The target is the DUF2171 domain-containing protein from Microvirga aerilata.

Target sequence: MHQLQDIHPNMDVFSSDNRRVGVVSQVMGSILLLNCETGNHLPTAIPLAWVVEVDGLVRLAKSGASLHWLTS

Starting nanobody, numbered sequentially along the chain: EVQLQESGGGLVQAGGSLRLSCAASGSISGFVLMGWYRQAPGKQREVVAVILGSGTTEYVDSVKGRFTISRDNAKNTVYLQMNSLKPEDTAVYYCNVFRDGEGIYDEWGKGTLVTVSS

Modelled complex:
């Protein structure tokens, strides 16, 4: 269970296996906007539905290996 | 690897309309999301509109009611219909896709320039 209303700017975002994906820029409806630190380094939109945990940080259901823009 | 080609940019008067196209070299039916972003001179690239694999669309507030994102899976193309254009919409517009296959990849087009004169 996750509390999507607790997502706010600058929270760290992690993959399911604890790789750092980036930081929250904002929530825009059904998408999460990120400032990614690797790969293209551009603001990136991902489905909000990928979020599985919000507890001072945001955790995604996707592993770091499956997110190829992270240059794993 | 999918390649993306944007088209439809150009010079238009304020209040006018343009339709941008983003043609993909392969199927887009398996995409997680596709979107349009724009970058004005001296500014960071910003999201404009997104379409998810489910068909759900999201827009930045500044374009709601004026821009419409859509896709045509048969043509492997995503569109951005831009109505009631303002000088503030002047930017290079980029298409982006996240696809799911052997992992999740993003791809970017090379951009198409939109200039809105007053």
């Amino acid at each position: 269970m996750h509390q999507l209303q607790d997502i706010h700017p600058n929270m760290d975002v992690f993959s399911s296996d604890n790789r750092r994906v980036g930081v929250v820029s904002q929530v825009m409806g059904s998408i999460l906007l990120l400032n990614c630190e690797t790969g293209n380094h551009l603001p990136t939109a991902i489905p909000l539905a990928w979020v599985v945990e919000v507890d001072g940080l945001v955790r995604l259901a996707k592993s770091g290996a499956s997110l190829h823009w992270l240059t794993s | 690897e999918v390649q993306l080609q944007e088209s439809g940019g150009g010079l238009v008067q304020a209040g006018g309309s343009l339709r941008l196209s983003c043609a993909a070299s392969g199927s887009i039916s398996g995409f997680v999301l596709m979107g349009w972003y724009r970058q004005a001179p001296g500014k960071q690239r910003e999201v404009v509109a997104v379409i998810l694999g489910s068909g759900t669309t999201e827009y930045v507030d500044s374009v709601k009611g004026r821009f419409t994102i859509s896709r045509d899976n048969a043509k492997n193309t995503v569109y951005l219909q831009m109505n009631s254009l303002k000088p503030e919409d002047t930017a290079v517009y980029y298409c982006n896709v996240f696809r799911d296959g052997e992992g999740i990849y993003d791809e970017w087009g090379k951009g198409t320039l939109v200039t809105v004169s007053s």

All structures and outcomes here are model predictions, so experiments might show something different.

## Trial 1

How does the starting nanobody, the first parent, respond to Leu52Phe in CDR2 and Phe98Tyr in CDR3?

Result: The variant ranks lower. Phe52 keeps the target's Ile31 and Pro47 and adds Ser30, while Tyr98 keeps Trp69 and adds Thr44. The added contacts do not explain the decline, and neither substitution can be singled out.

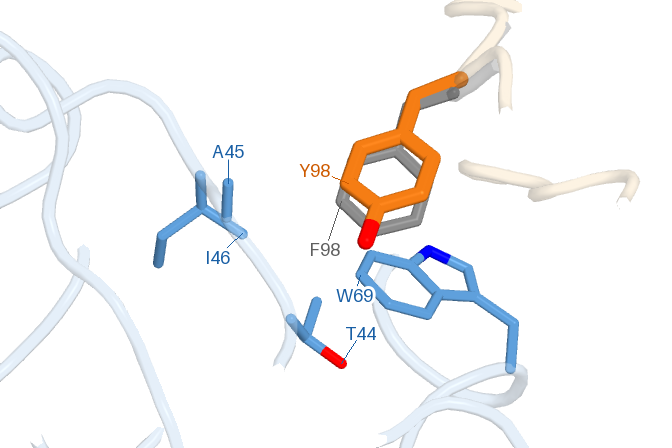
Phe98Tyr near Thr44, Ala45, Ile46 and Trp69, with the old side chain gray, the new one orange and target residues blue. Only one of the repeated predictions is pictured each time, with dashes for its possible hydrogen bonds; a bond that most other predictions lack is treated as absent in the text.

## Trial 2

What follows from Leu33Arg in CDR1, Tyr59Trp in CDR2 and Tyr105Leu in CDR3?

Result: Binding is far less likely, by the model, which cannot place the variant reliably. Leu33 lies against the target's nonpolar Ala45 and Ile46, whereas Tyr59 only grazes Met28 and Tyr105 makes no lasting contact. A charge on that nonpolar patch is a plausible cause.

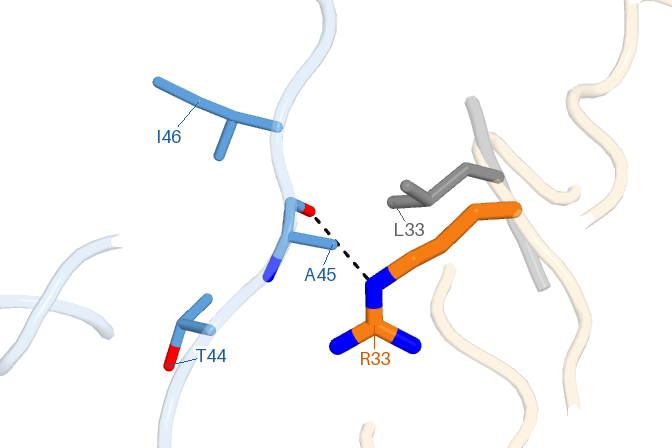
Leu33Arg beside the target's Thr44, Ala45 and Ile46.

## Trial 3

What does Phe98Val do on its own in CDR3?

Result: It ranks higher and becomes the parent. Phe98 rests against the target's Trp69, while Val98 only brushes Pro43 and Ala45. These contacts do not explain the gain, though a smaller side chain may let the loop settle more easily.

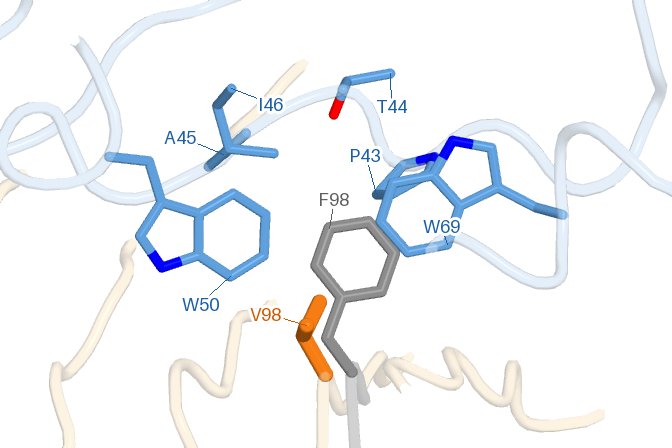
Phe98Val among the target's Pro43, Thr44, Ala45, Ile46, Trp50 and Trp69.

## Trial 4

How do Leu33Phe, Tyr59Trp and the CDR3 substitution Asp100Leu fare together?

Result: The variant ranks far lower, with no dependable binding arrangement. In the parent, Leu33 meets the target's Ala45, Ile46 and Pro47, and Asp100 just reaches Lys62. A rigid ring may fit poorly at 33, but Tyr59Trp, shared with trial 2, is also a suspect.

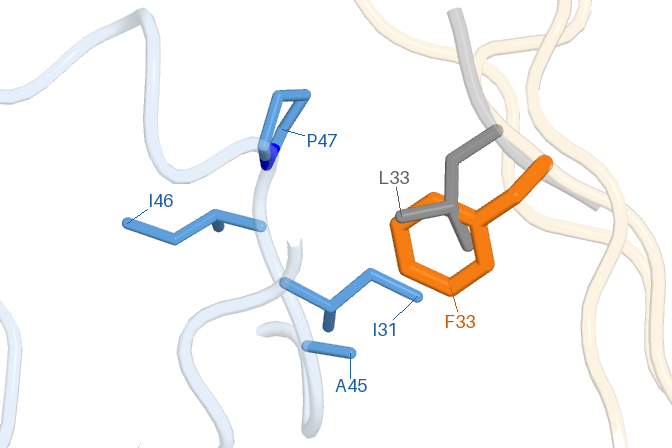
Leu33Phe near the target's Ile31, Ala45, Ile46 and Pro47.

## Trial 5

What is the effect of Gly103Lys in CDR3?

Result: Predicted affinity is about the same, so the parent stays. Gly103 skims the target's Ser66 and His68, and Lys103 finds no stable partner. The binder loses a backbone hydrogen bond to His68 and packing with Trp50 and Leu67, but gains contacts with Trp69, perhaps an even trade.

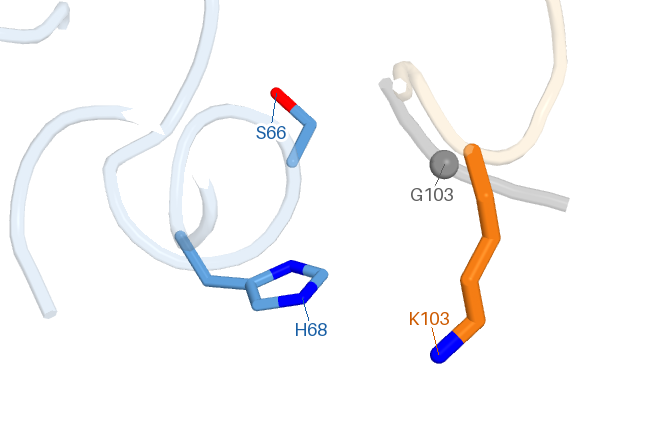
Gly103Lys beside the target's Ser66 and His68.

## Trial 6

What happens with Gly101Asp and Asp106Gln, both in CDR3?

Result: The pair is predicted to boost binding and is carried forward. Position 101 has no regular target contact before or after. Asp106 sits against the target's Pro43, while Gln106 lightly touches Pro43, Thr44 and Trp69. The binder's framework Tyr37 and Arg45 now meet Pro43, though its Glu102 loses a hydrogen bond to His68. Removing a charge beside the proline may help, but neither substitution is tested alone.

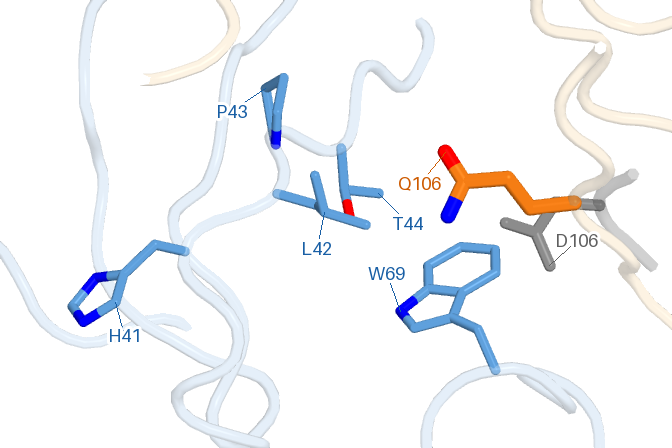
Asp106Gln near the target's His41, Leu42, Pro43, Thr44 and Trp69.

## Trial 7

How does Ile104Arg in CDR3 compare with the parent?

Result: Predicted affinity is lower. Ile104 nestles among the target's Trp50, Ser66, Leu67 and Trp69, forming backbone-to-backbone hydrogen bonds with Ser66 and His68. Arg104 retains only a faint touch on His68, and the framework loses Pro43. This largely nonpolar site seems to reject the charge, despite a new salt bridge between the binder's Asp100 and the target's Lys62.

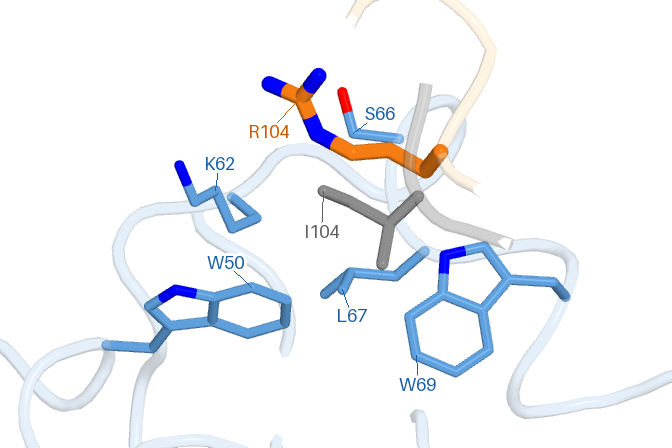
Ile104Arg among the target's Trp50, Lys62, Ser66, Leu67 and Trp69.

## Trial 8

What about Ile104Val at the same position?

Result: The ranking is essentially unchanged, and Ile104 stays. Val104 preserves the backbone hydrogen bonds and the packing with the target's Trp50, Leu67 and Trp69, exchanging side contact with Ser66 for Lys62. Valine, also branched and nonpolar, appears to do much the same job.

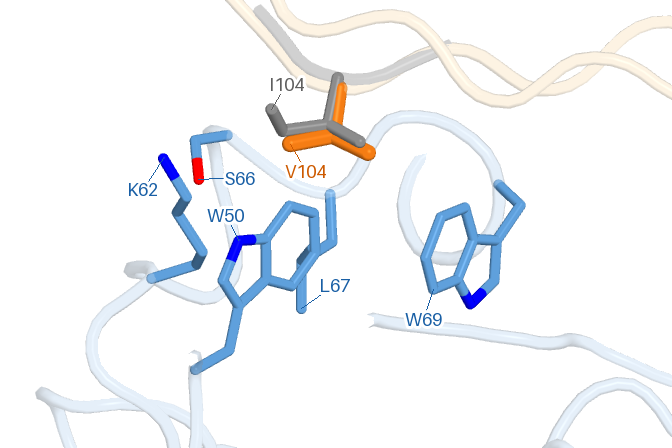
Ile104Val among the target's Trp50, Lys62, Ser66, Leu67 and Trp69.

## Trial 9

What does Glu58Val do in CDR2?

Result: It ranks level with the parent and is not kept. Glu58 lies along the target's Met28, Gly29 and Ser30, hydrogen bonding to Ser30's backbone and side chain. Val58 instead contacts Met28 and Ile31, and the binder's Tyr37 gains a hydrogen bond to the Ala45 backbone. These gains may offset the lost bonds.

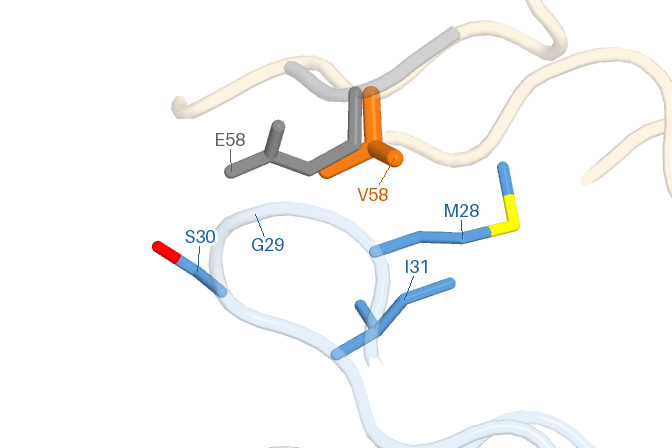
Glu58Val beside the target's Met28, Gly29, Ser30 and Ile31.

## Trial 10

How does Gly53Ser in CDR2 fare with Val98Leu and Arg99Ile in CDR3?

Result: Predicted binding hardly changes, so the parent remains. Positions 53 and 99 have no consistent target contact in either form. Val98 only grazes the target's Ala45 and Trp69, while Leu98 reaches Ile46, Trp50 and Trp69. The fuller packing brings no net gain in this combination.

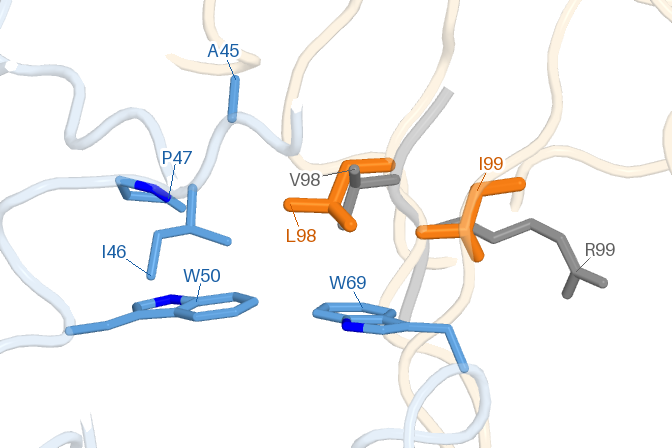
Val98Leu and Arg99Ile near the target's Ala45, Ile46, Pro47, Trp50 and Trp69.

## Trial 11

What comes of Val98Arg and Gln106Ser in CDR3?

Result: The pair is predicted to diminish binding sharply. Arg98 lies against the target's Trp69, but Ser106 gives up glutamine's light contacts. The binder's Ile104 loses Trp50 and its hydrogen bond with Ser66, and Tyr37 loses Pro43. A charge at 98 may unsettle the loop, although the shorter residue at 106 could contribute.

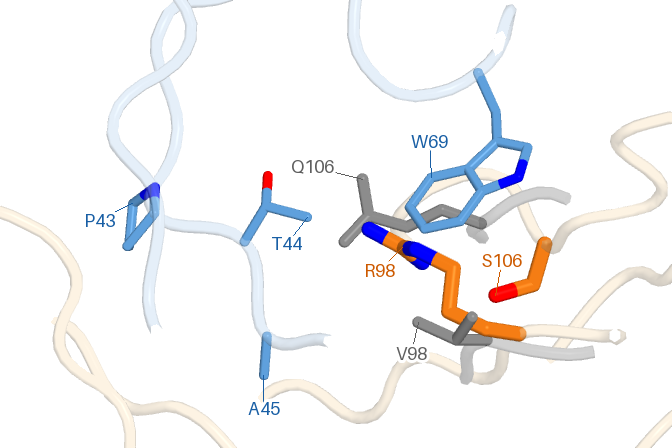
Val98Arg and Gln106Ser near the target's Pro43, Thr44, Ala45 and Trp69.

## Trial 12

What is the effect of Tyr59Asn in CDR2?

Result: The variant ranks about equally and is set aside. Both side chains make only slight contact with the target's Met28, suggesting that the tyrosine ring adds little.

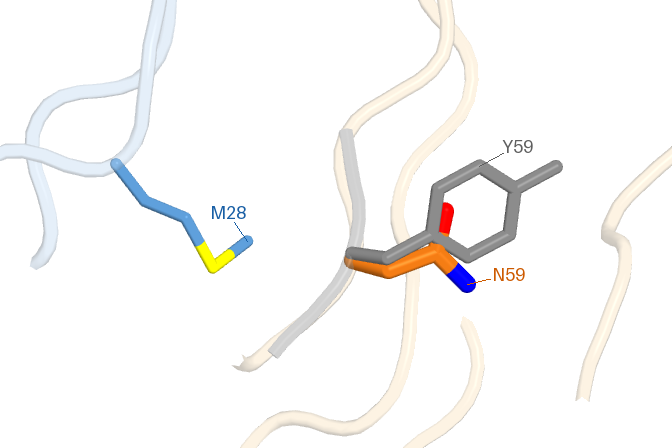
Tyr59Asn beside the target's Met28.

## Trial 13

How do Leu33Met, Val98Gln and Tyr105Gln perform together?

Result: By the model, the variant is less likely to bind. Met33 keeps leucine's contacts, and Gln98 meets the target's Trp69 and hydrogen bonds to the Ala45 backbone. However, Gln105 loosens the contact Tyr105 now makes with His68. The binder's Ile104 also loses Ser66 packing and trades its His68 hydrogen bond for one to Trp69. That weaker hold may matter, but the cause is not isolated.

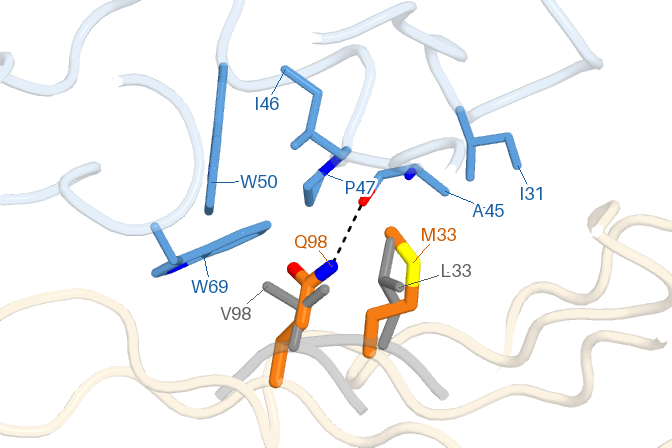
Leu33Met and Val98Gln near the target's Ile31, Ala45, Ile46, Pro47, Trp50 and Trp69.

## Trial 14

What happens when Leu33Arg joins Leu52Ile and Glu58Asn in CDR2?

Result: The variant ranks much lower, and its placement is uncertain. In the parent, Leu52 contacts the target's Ile31 and Glu58 bonds to Ser30. Since trial 9 tolerates losing those bonds, the likelier cause is arginine on the nonpolar patch, as suspected in trial 2.

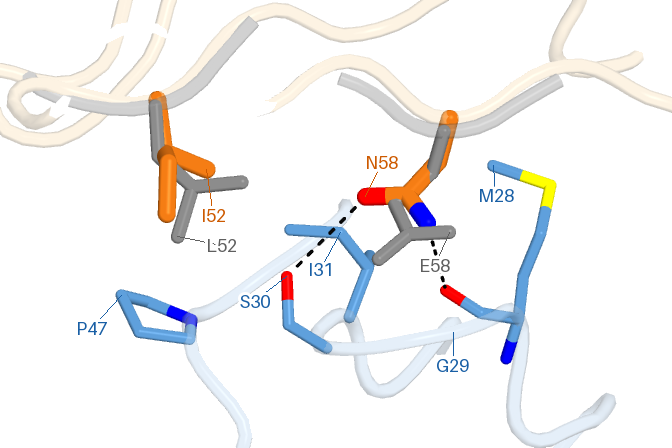
Glu58Asn and Leu52Ile near the target's Met28, Gly29, Ser30, Ile31 and Pro47.

## Trial 15

How does Val98Arg fare alongside Asp100Tyr in CDR3?

Result: Predicted affinity is far lower, and no trustworthy complex emerges. The parent's Val98 lightly touches the target's Ala45 and Trp69, and Asp100 skims Lys62. Together with trial 11, this points toward arginine being unsuitable at 98, though losing the acid near Lys62 may also count.

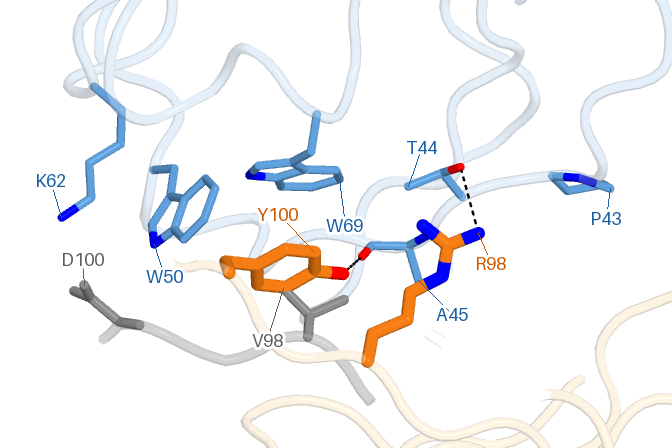
Val98Arg and Asp100Tyr near the target's Pro43, Thr44, Ala45, Trp50, Lys62 and Trp69.

## Trial 16

What do Val50Ile and Tyr59Gln in CDR2 do together with Val98Leu?

Result: The ranking holds about steady, and the parent is retained. Ile50 keeps the target's Ile31 and adds Ala45, Gln59 still grazes Met28, and Leu98 again reaches Ile46, Trp50 and Trp69. The binder's Tyr105 gains a hydrogen bond to His68, while its Arg45 loses Pro43. The slightly larger aliphatic residues appear to be tolerated.

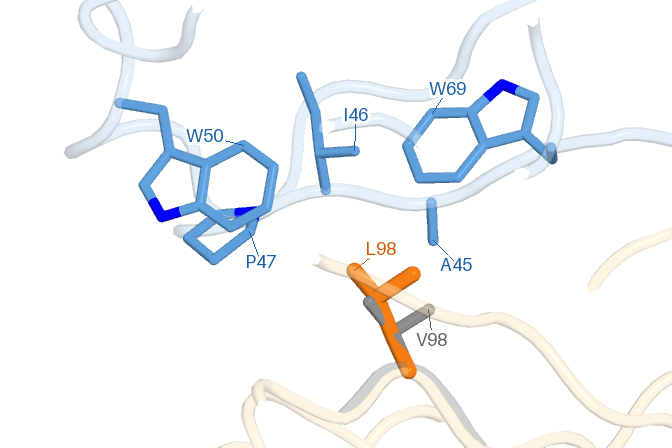
Val98Leu among the target's Ala45, Ile46, Pro47, Trp50 and Trp69.

## Trial 17

What follows from Thr56Ile in CDR2 with Val98Leu and Ile104Phe in CDR3?

Result: The variant is more likely to bind, by the model, and becomes the parent. Position 56 only brushes the target's Ser30 either way, and Leu98 contacts Ile46, Trp50 and Trp69. Phe104 keeps the backbone hydrogen bonds and packing with Trp50, Ser66 and Leu67, exchanging Trp69 for Lys62, while the binder's Val32 loses Trp50. Leu98 and Phe104 may fill this surface well together, but this trial cannot divide the credit.

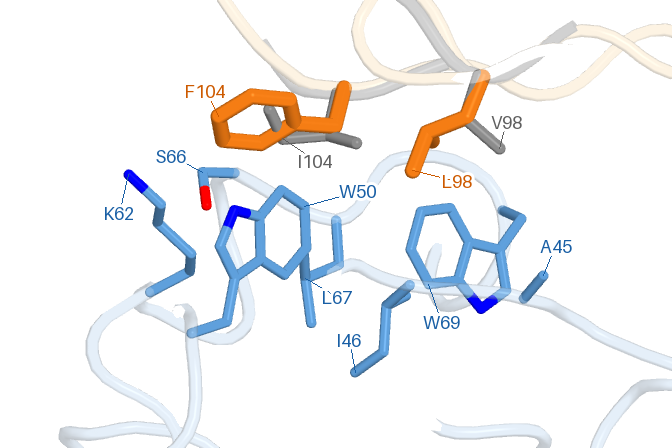
Ile104Phe and Val98Leu among the target's Ala45, Ile46, Trp50, Lys62, Ser66, Leu67 and Trp69.

## Trial 18

What does Phe104Val do in this parent?

Result: It ranks lower, so Phe104 stays. Val104 keeps the backbone hydrogen bonds and swaps packing with the target's Ser66 for Trp69. The binder's Gln106 loses Trp69 and its Trp108 loses Pro43, although Val32 regains Trp50 and Asp100 pairs with Lys62. Because valine matches isoleucine in trial 8, the larger ring probably contributes to the gain in trial 17.

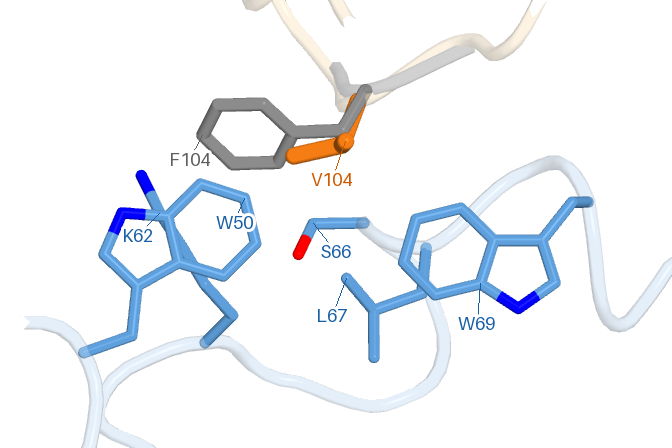
Phe104Val among the target's Trp50, Lys62, Ser66, Leu67 and Trp69.

## What the predictions favor

The best design comes from trial 17 and carries Thr56Ile, Phe98Leu, Gly101Asp, Ile104Phe and Asp106Gln. It ranks far higher than the start, with a confidently modelled interface.

Final sequence: EVQLQESGGGLVQAGGSLRLSCAASGSISGFVLMGWYRQAPGKQREVVAVILGSGITEYVDSVKGRFTISRDNAKNTVYLQMNSLKPEDTAVYYCNVLRDDEGFYQEWGKGTLVTVSS

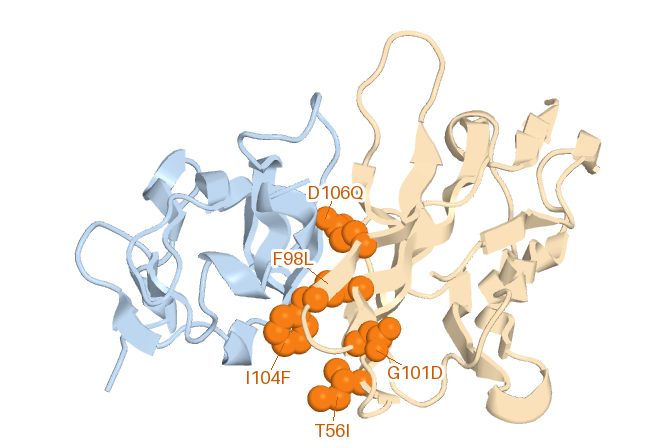
The final complex, with the target pale blue, the binder pale orange and side chains that differ from the start as orange spheres.

The predictions favor a mostly nonpolar interface. Binder position 104 does best with phenylalanine against the target's Trp50, Lys62, Ser66 and Leu67, its backbone bonded to Ser66 and His68. Position 98 suits valine or leucine, the latter reaching Ile46, Trp50 and Trp69. Leucine at 33 covers Ala45, Ile46 and Pro47, and every variant replacing it ranks lower, though always with other substitutions.

Around these, the binder's Val50 and Leu52 cover the target's Ile31, its Val47 meets Met28 and Leu33, and its framework Tyr37, Arg45 and Trp108 cover the Leu42 and Pro43 loop. Tyr105 rests on His68, and neutral, polar Gln106 hydrogen bonds to Thr44. There is more freedom at binder position 58, which accepts glutamate or valine, at 59, which accepts smaller amides, and at 103, which accepts lysine.

The main thing to avoid is arginine at nonpolar sites, shown directly at 104 and suggested by combinations at 33 and 98. Aromatic rings at 98, and possibly 33, also look unfavorable, and added contacts alone do not ensure better predicted binding.